Nanobody substitutions against a Campylobacterales chemotaxis protein

The target is a chemotaxis protein from Campylobacterales, possibly a single domain of it. Its sequence is: MAIDNSSYDSLENTYVKIQEFFDKNQLKAEHSAMIVKHEELAELLESFDVEALEEQSKDINALHKQLDEIKEVSEKIVENLNDVGDSVSSATKVASGLDEVFLKITKIIV

The binder is a nanobody, numbered sequentially along its chain rather than by an antibody scheme. It starts as: QVQLVESGGGLVQPGRSLRLSCAASGYTGTFARMAWYRQAPGKQRELVASINLFLITNYADSVKGRFTISRDNGKNTVYLQMNSLKPEDTAVYYCNVGRDDYWGQGTQVTVSS

In silico complex, binder last:
């Protein structure tokens, strides 16, 4: 069975894009939530294993739909990061997107 | 502001059990990793146990089989069940979230005859 790692790859890309933003910009108080949640994403990625999730899953089709939703959210985070600079609105949108990823992870049924 | 409140520490005899709790407040979301560390007098702080969103756990060798970490995501709370306590477990126990960003003030566990 071929493993589709596109959700993992998308989250990893999101991690890298946020790090690139931090590397290019002076960080301010408005970025604090984004900084914490970026570190949380690193922790998530260390344990994000699609093959393990598929082996444990009682409903593979539901799992794939959940993974696709996570991928879509992660791609939107990158779009929001590209559309915005140092404003409060952009840091808030990225932080909220990361919260949505984490919430969707907690709802994966295995 | 994230605040961590530990509870459940105390003085117990060897062989007894304690359950530590740590509740996080002031955070909108769920932490990917929650952990317990401990520090005995004159020693460096060490990881005791960690648990992530997938419920994957890691334990220090010295506590494997005796301690159990668990979490309740609905309450942003992490627990440490400590069984078969030994004098060597005497330490201040700290709750940690956000990797190294947020620490509780610690709860003392003393195991002594």
């Amino acid at each position: 069975m071929a493993i589709d790692n596109s959700s993992y790859d998308s989250l990893e890309n999101t991690y890298v894009k946020i790090q690139e933003f931090f590397d290019k910009n002076q960080l301010k108080a408005e970025h604090s939530a984004m900084i914490v949640k970026h570190e949380e994403l690193a922790e998530l990625l260390e344990s994000f294993d699609v093959e393990a999730l598929e082996e444990q899953s009682k409903d593979i089709n539901a799992l794939h739909k959940q993974l696709d939703e996570i991928k879509e959210v992660s791609e939107k985070i990158v779009e929001n990061l590209n559309d915005v600079g140092d404003s409060v609105s952009s840091a808030t949108k990225v932080a909220s997107g990361l919260d949505e990823v984490f919430l969707k992870i907690t709802k994966i049924i295995v | 502001q994230v605040q961590l409140v530990e509870s459940g520490g105390g003085l117990v005899q060897p062989g007894r059990s304690l359950r530590l709790s740590c509740a996080a407040s002031g955070y909108t979301g769920t932490f990917a990793r929650m952990a317990w560390y401990r520090q005995a007098p004159g020693k460096q702080r060490e990881l005791v146990a960690s648990i992530n969103l997938f419920l994957i756990t890691n334990y220090a060798d010295s506590v494997k089989g005796r301690f159990t970490i668990s979490r309740d995501n609905g309450k942003n709370t992490v627990y440490l069940q400590m069984n078969s306590l030994k004098p060597e477990d005497t330490a201040v126990y700290y709750c940690n979230v956000g990797r190294d960003d947020y620490w509780g003030q610690g709860t003392q566990v003393t195991v002594s005859s």

The site on the target is mostly helical. One stretch runs from Ala33 to Leu53 and includes the acidic Glu39, Glu40 and Glu43; another, largely hydrophobic, runs from Asp99 to Ile109. All structures and outcomes here are computed predictions, unverified by experiment. Each design is compared with the baseline, the best design up to that point.

The binder's Arg99, in CDR3, lies against the target's Glu43 and forms salt bridges with it and Glu46. Is the Arg99Tyr variant predicted to bind more strongly?

No, it is predicted to bind more weakly and is dropped. Tyrosine still rests on Glu43 but loses the salt bridges, which suggests that positive charge is useful beside these glutamates.

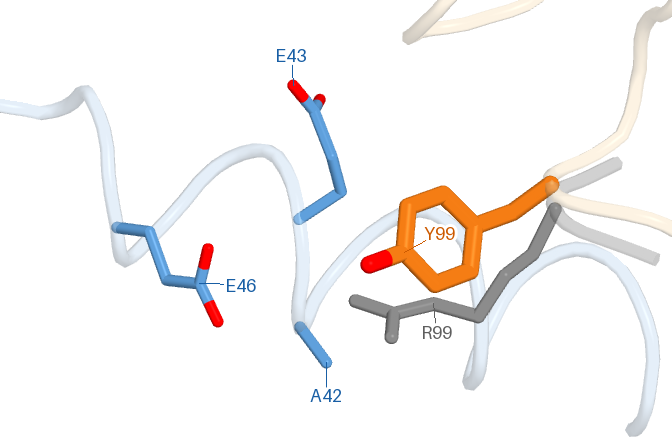
Arg99Tyr beside the target's Ala42, Glu43 and Glu46, with the old side chain gray, the new one orange and target residues blue. In every panel, a dashed line is a polar contact in that particular model; the text goes by what most predictions agree on, which may be fewer bonds.

The binder's Tyr102, also in CDR3, rests on the target's Val36. If Tyr102Phe were the only difference, would predicted binding stay the same?

No, it would increase, and this design becomes the baseline. Phenylalanine keeps the same contact, so the contacts alone do not explain the gain. A ring without a hydroxyl may better suit the nonpolar valine.

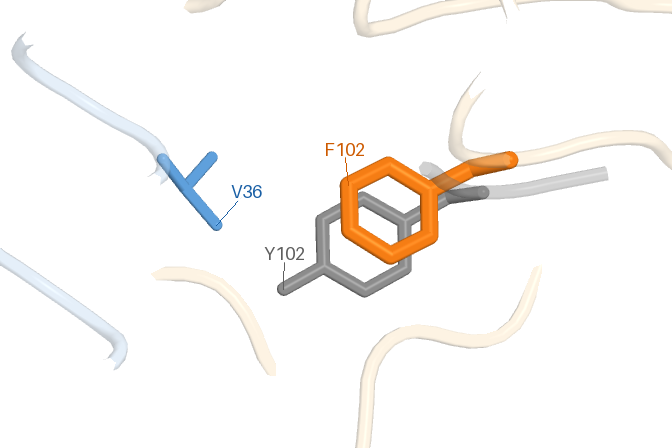
Tyr102Phe beside the target's Val36.

In CDR2, the binder's Leu53 touches the target's Phe102 and Ile105, while its Phe54 nestles among the target's Leu44, Ser47, Phe48, Leu53, Ile105 and Ile109. Does the model class Leu53Tyr/Phe54Gln as affinity-enhancing, affinity-reducing or neutral?

Strongly affinity-reducing, with no reliable bound structure, so the baseline stays. Polar glutamine probably suits this hydrophobic patch poorly, though the larger tyrosine may also interfere.

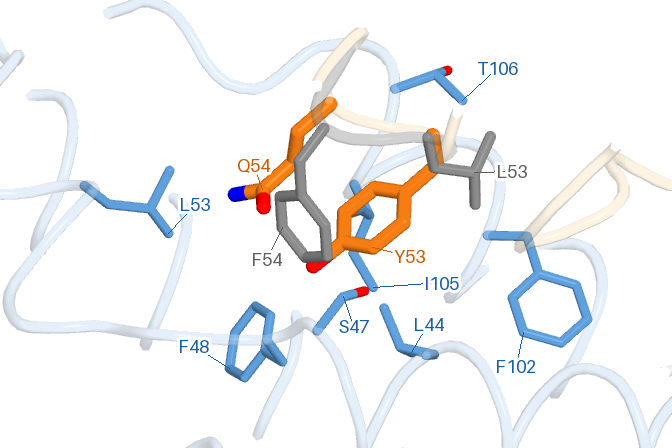
Leu53Tyr/Phe54Gln with the target's Leu44, Phe48, Leu53, Phe102 and Ile105.

In CDR1, the binder's Gly29 grazes the target's Lys37 and Asp99, and its Arg33 lies against Glu43. Does Gly29Tyr/Arg33Asn compromise predicted binding?

Yes, severely, and it is discarded. The model cannot place the binder with confidence. A bulky ring replacing glycine could distort the loop, and asparagine removes a positive charge near Glu43; either could be responsible.

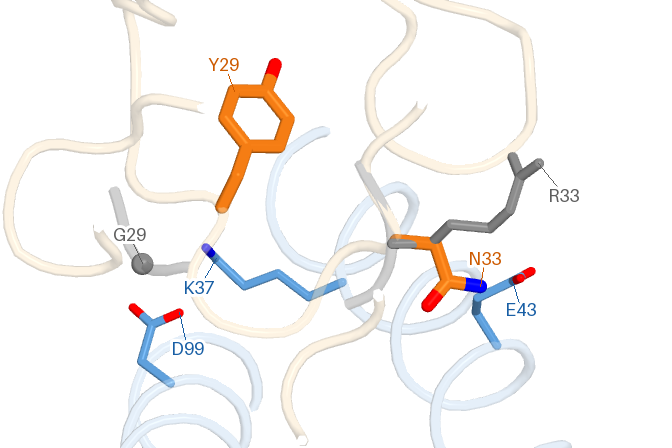
Gly29Tyr/Arg33Asn laid onto the earlier design's pose, with the target's Lys37, Glu43 and Asp99.

The binder's Gly29 sits at the fringe of the target's Lys37 and Asp99, and its Arg99 pairs with Glu43. Is it true or false that Gly29Trp/Arg99His would cost some predicted binding?

True, much of it is lost, and the baseline holds. No trustworthy pose emerges. Tryptophan may crowd the loop, while the shorter, mostly neutral histidine is unlikely to preserve the salt bridge.

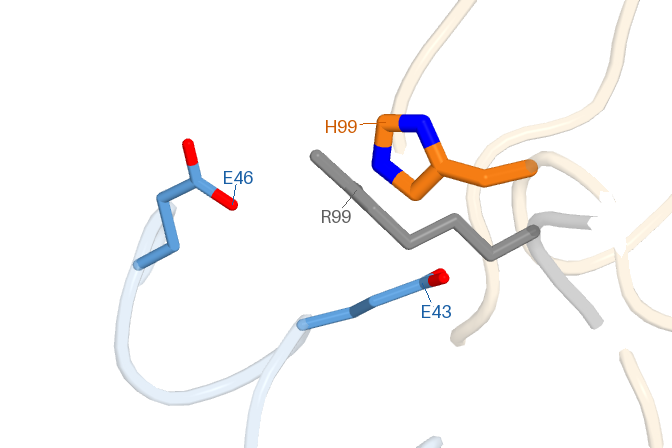
Arg99His beside the target's Glu43 and Glu46.

The binder's Thr30, in CDR1, only brushes the target's Glu40 and Phe102. Is the Thr30Asp variant predicted to bind more strongly?

No, it is predicted to bind far more weakly and is set aside. Without a dependable pose the cause is uncertain, but a negative charge plausibly sits badly between a glutamate and a hydrophobic ring.

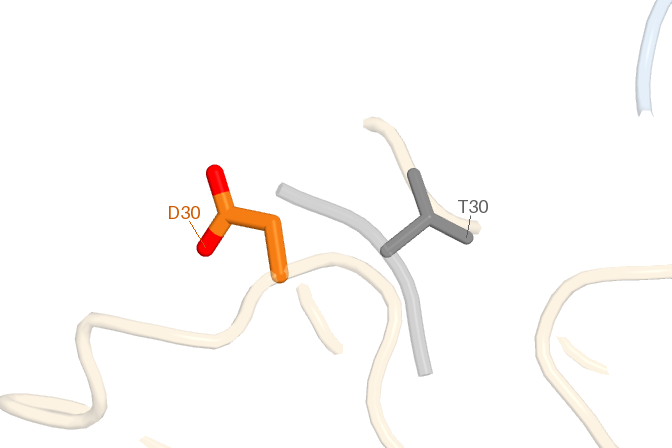
Thr30Asp, with no target residue close enough to be drawn.

The binder's Ala32, in CDR1, touches the target's Glu40 and hydrogen-bonds to it through the backbone, while Gly29 skims Lys37 and Asp99. With Gly29Arg/Ala32Ser as the only difference, would predicted binding stay the same?

No, it would fall sharply, so the baseline stands. The binder's placement becomes uncertain. The loop may need glycine's flexibility, but every Gly29 substitution comes with another, and here serine's polarity could also be to blame.

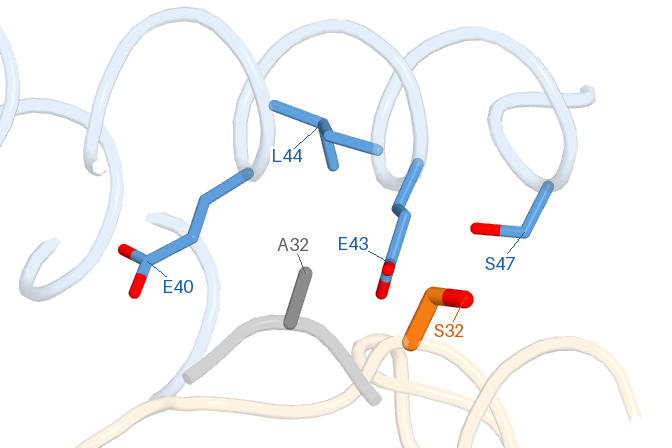
Ala32Ser with the target's Glu40, Glu43, Leu44 and Ser47.

The binder's Phe31, in CDR1, leans on the target's Glu40, and its Asn52, in CDR2, hydrogen-bonds to Ser47. How does the model class Phe31Leu/Asn52Met: enhancing, reducing or neutral?

Greatly affinity-reducing, and it is dropped. No convincing complex is modelled. Methionine cannot reproduce asparagine's hydrogen bonding, and leucine offers less surface than a ring, so both may contribute.

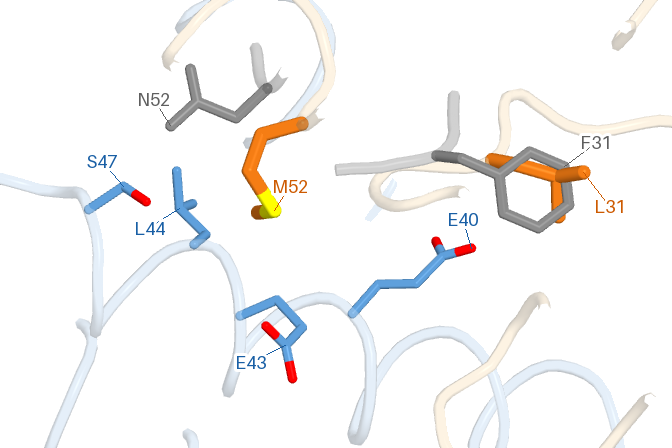
Phe31Leu/Asn52Met with the target's Glu40, Glu43, Leu44 and Ser47.

The binder's Arg33 rests against the target's Glu43. Does Arg33His compromise predicted binding?

Yes, it does, and arginine stays. Histidine still touches Glu43, hydrogen-bonds to it and makes a backbone hydrogen bond to Glu40. The binder's Leu53, Ile56 and Asp101 also gain contacts with the target's Leu44, Ser47 and Val36, respectively. These additions do not explain the decline; losing positive charge over an acidic surface might.

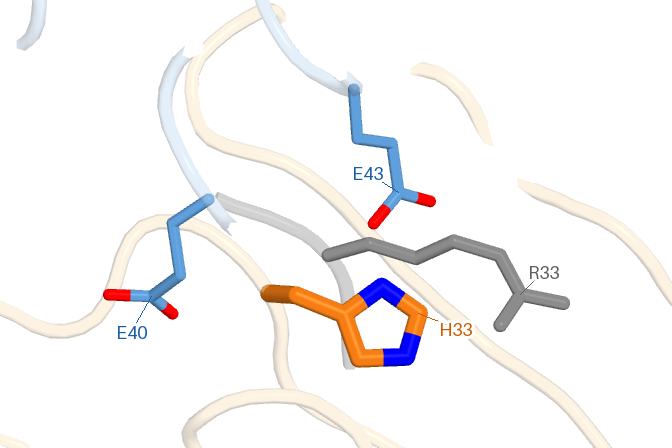
Arg33His beside the target's Glu40 and Glu43.

The binder's Thr30 lightly touches the target's Glu40 and Phe102, and its Ala32 contacts Glu40, with a backbone hydrogen bond. True or false: would Thr30Ile/Ala32Phe cost some predicted binding?

False; predicted binding improves, and this is the new baseline. Ile30 reaches the target's Leu103 and makes a backbone hydrogen bond to Lys37. Phe32 keeps the bond to Glu40 and spreads across the target's Glu43, Leu44 and Phe102. The added hydrophobic burial probably outweighs the contacts that the binder's Leu53, Phe54 and Asn73 lose with Ile105, Leu44 and Thr106, respectively. Neither substitution can be credited alone.

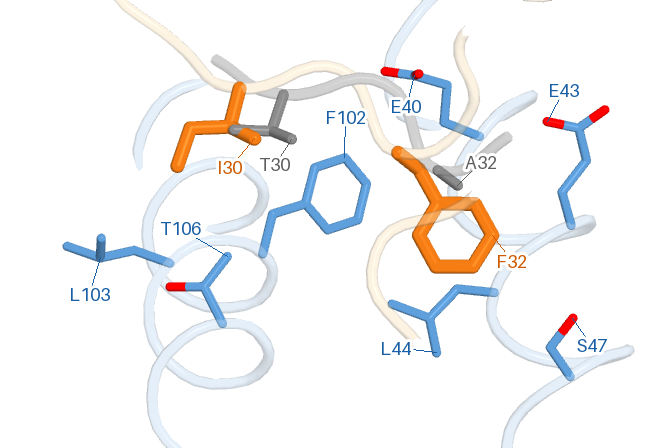
Thr30Ile/Ala32Phe with the target's Glu40, Glu43, Leu44, Phe102 and Leu103.

In CDR1, the binder's Tyr27 lies on the target's Lys37 and hydrogen-bonds to it, while Thr28 has no lasting contact. Is the Tyr27Trp/Thr28Gly variant predicted to bind more strongly?

Yes, it is, and it takes over as the baseline. Trp27 gives up the hydrogen bond but covers the target's Ala33, Val36 and Lys37, and Gly28 just reaches Asp99. The binder's Arg33 gains a backbone bond to Glu40 and Phe54 regains Leu44, though Ile30 loses its bond to Lys37. The broader ring, a more flexible loop, or both may account for the gain.

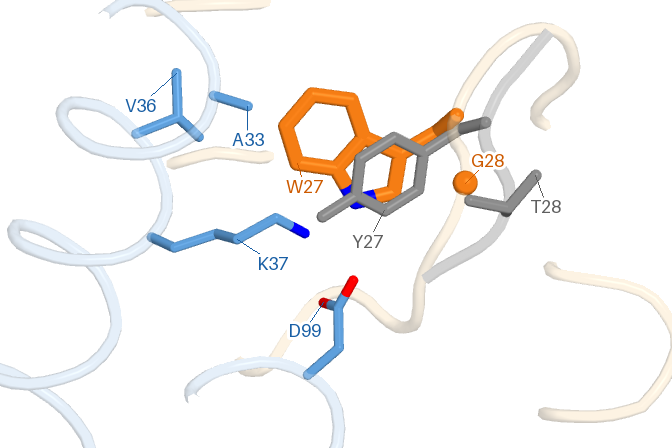
Tyr27Trp/Thr28Gly with the target's Ala33, Val36, Lys37 and Asp99.

The binder's Phe32 covers the target's Glu40, Glu43 and Leu44, and its Phe54 fills the patch around Phe48. If Phe32Ile/Phe54Ser were the only difference, would predicted binding stay the same?

No, it would drop steeply, and the baseline remains. Ile32 keeps the old contacts and adds the target's Phe102, but Ser54 only grazes Ile109. The binder's Leu53 shifts from the target's Phe102 to Ile109, and Asp101 leaves Val36. Emptying the hydrophobic patch is the likelier cause, though it is not isolated.

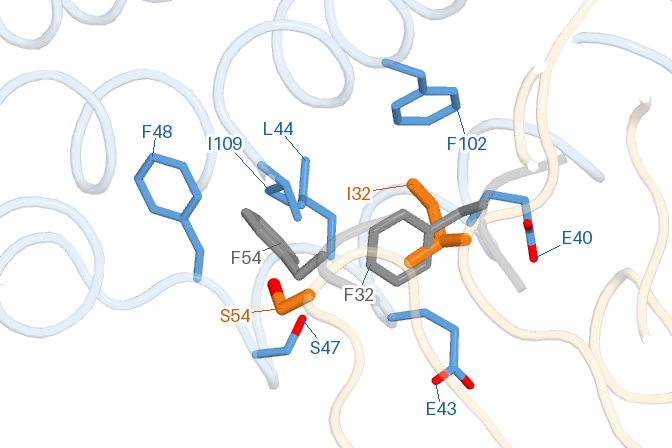
Phe32Ile/Phe54Ser with the target's Glu40, Leu44, Phe48, Phe102 and Ile109.

The binder's Phe32 lies over the target's Glu40, Glu43 and Leu44, and its Leu53 meets the target's Phe102 and Thr106. Would the model call Phe32Met/Leu53Ala enhancing, reducing or neutral?

Markedly affinity-reducing, so it is discarded. Met32 trades Glu43 for the target's Phe102, and Ala53 scarcely reaches Ile105 and Ile109. The binder's Arg99 gains a salt bridge to Glu46, but Trp27 loses Ala33, Arg33 its bond to Glu40, and Asp101 its contact with Val36. Thinner hydrophobic packing probably loosens the whole interface.

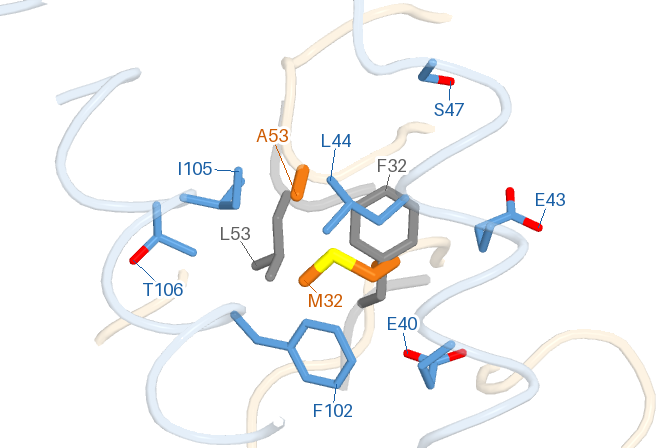
Phe32Met/Leu53Ala with the target's Glu40, Leu44, Phe102, Ile105 and Thr106.

The binder's Ile30 now only skims the target's Glu40, Asp99, Phe102, Leu103 and Thr106, while the binder's own Phe102 rests on Val36. Does Ile30Leu/Phe102Gln compromise predicted binding?

Yes, and the baseline is kept. Leu30 settles against the target's Phe102 and Leu103, but Gln102 holds no stable contact. The binder's Phe31 loses Glu40, Arg33 loses its backbone bond there, and Leu53 leaves Thr106. Uncovering Val36 may cost more than leucine adds.

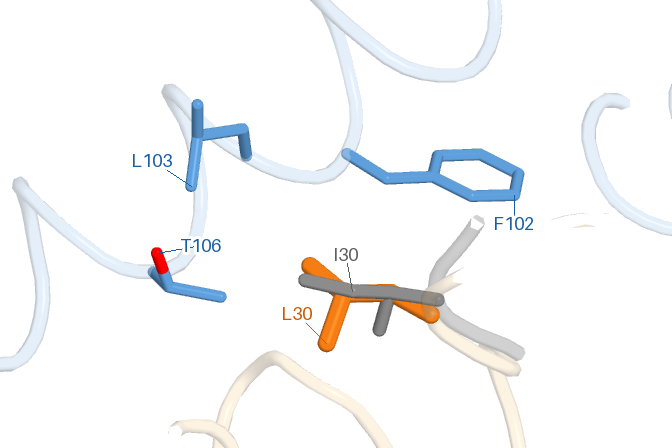
Ile30Leu with the target's Phe102, Leu103 and Thr106.

The binder's Phe32 spans the target's Glu40, Glu43 and Leu44, and its Phe54 sits among Phe48, Ile105 and their neighbors. Is it true or false that Phe32Leu/Phe54Glu would cost some predicted binding?

True, the loss is large, and the design is dropped. No credible pose is found. Burying glutamate's charge in a hydrophobic patch is the likely problem, although the smaller leucine may add to it.

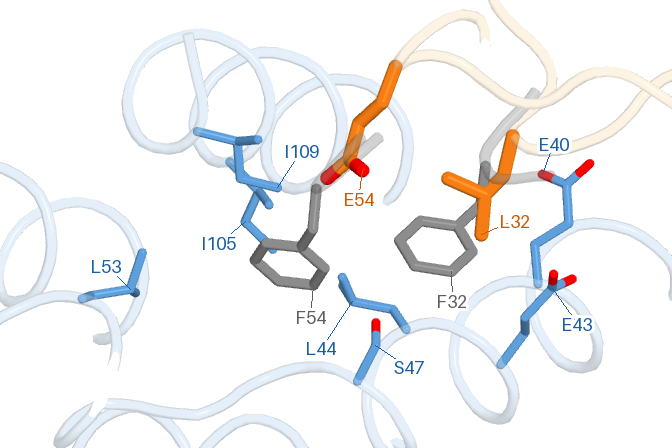
Phe32Leu/Phe54Glu with the target's Glu40, Leu44, Leu53, Ile105 and Ile109.

The binder's Phe32 contacts the target's Glu40, Glu43 and Leu44, while Ile56, in CDR2, just brushes Ser47. Is the Phe32Lys/Ile56Asn variant predicted to bind more strongly?

No, far more weakly, with no reliable placement, so the baseline holds. Despite the nearby glutamates, position 32 may need nonpolar bulk against Leu44 more than it needs charge. Asparagine's share is unknown.

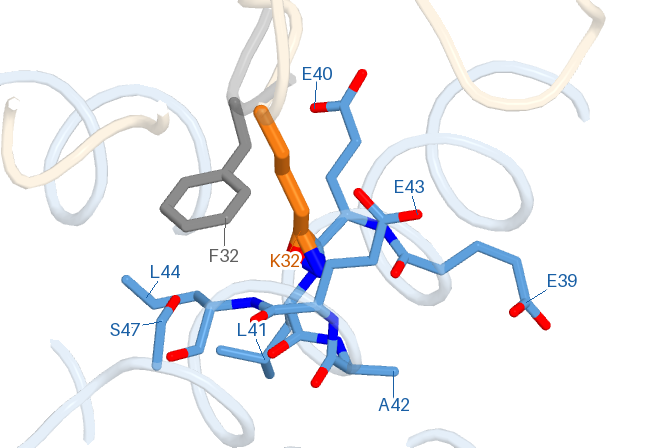
Phe32Lys with the target's Glu39, Glu40, Glu43 and Leu44.

The binder's Trp27 covers the target's Ala33, Val36 and Lys37, and its Ile30 lies loosely near Glu40 and Leu103. With Trp27Tyr/Ile30Gly as the only difference, would predicted binding stay the same?

No, it would decrease greatly, and the design is set aside. Tyr27 keeps Ala33 and Val36 but loses Lys37, and Gly30 makes only glancing contacts. The binder's Leu53 and Asn73 regain Ile105 and Thr106, while Arg33 loses its bond to Glu40 and Phe54 leaves Leu44. The smaller residues may leave CDR1 less well seated.

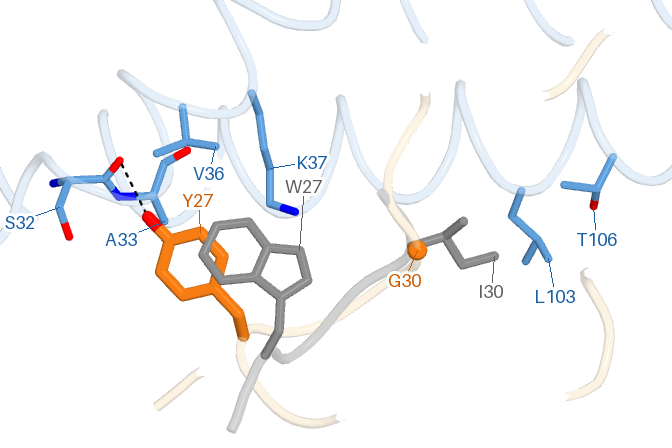
Trp27Tyr/Ile30Gly with the target's Ala33, Val36, Lys37, Leu103 and Thr106.

The best design overall carries Tyr27Trp/Thr28Gly/Thr30Ile/Ala32Phe/Tyr102Phe. It is predicted to bind far better than the start, with a confidently modelled interface. Its sequence is: QVQLVESGGGLVQPGRSLRLSCAASGWGGIFFRMAWYRQAPGKQRELVASINLFLITNYADSVKGRFTISRDNGKNTVYLQMNSLKPEDTAVYYCNVGRDDFWGQGTQVTVSS

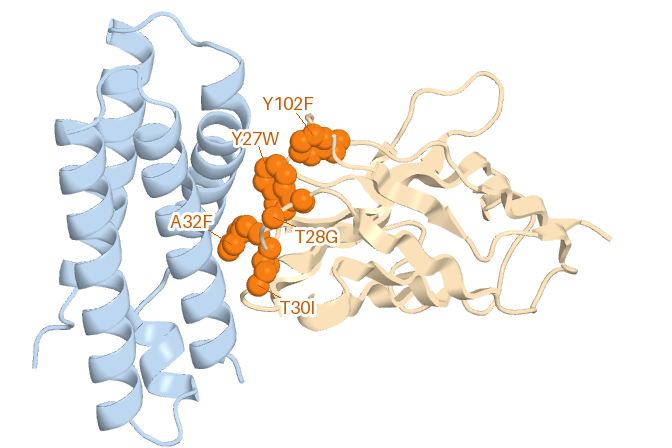
The final complex, with the target pale blue, the binder pale orange and side chains that differ from the start as orange spheres.

What does this target want from a binder? The predictions favor broad hydrophobic cover with positive charge alongside. Aromatic side chains carry much of the interface: the binder's Phe54 in the patch around the target's Phe48, Phe32 across Glu40, Glu43 and Leu44, and Trp27 and Phe102 over Val36. They are supported by nonpolar residues at binder positions 30 and 53, by Phe31 against Glu40, and by Asn52 bonding to Ser47. Arginine is preferred at binder positions 33 and 99, facing the target's Glu43.

The predictions disfavor aspartate at binder position 30 and replacing either arginine with the largely neutral residues tried. On evidence from paired substitutions only, they also disfavor polar or charged residues at 54, shrinking Phe32 or Leu53, glutamine at 102, and bulk in place of Gly29.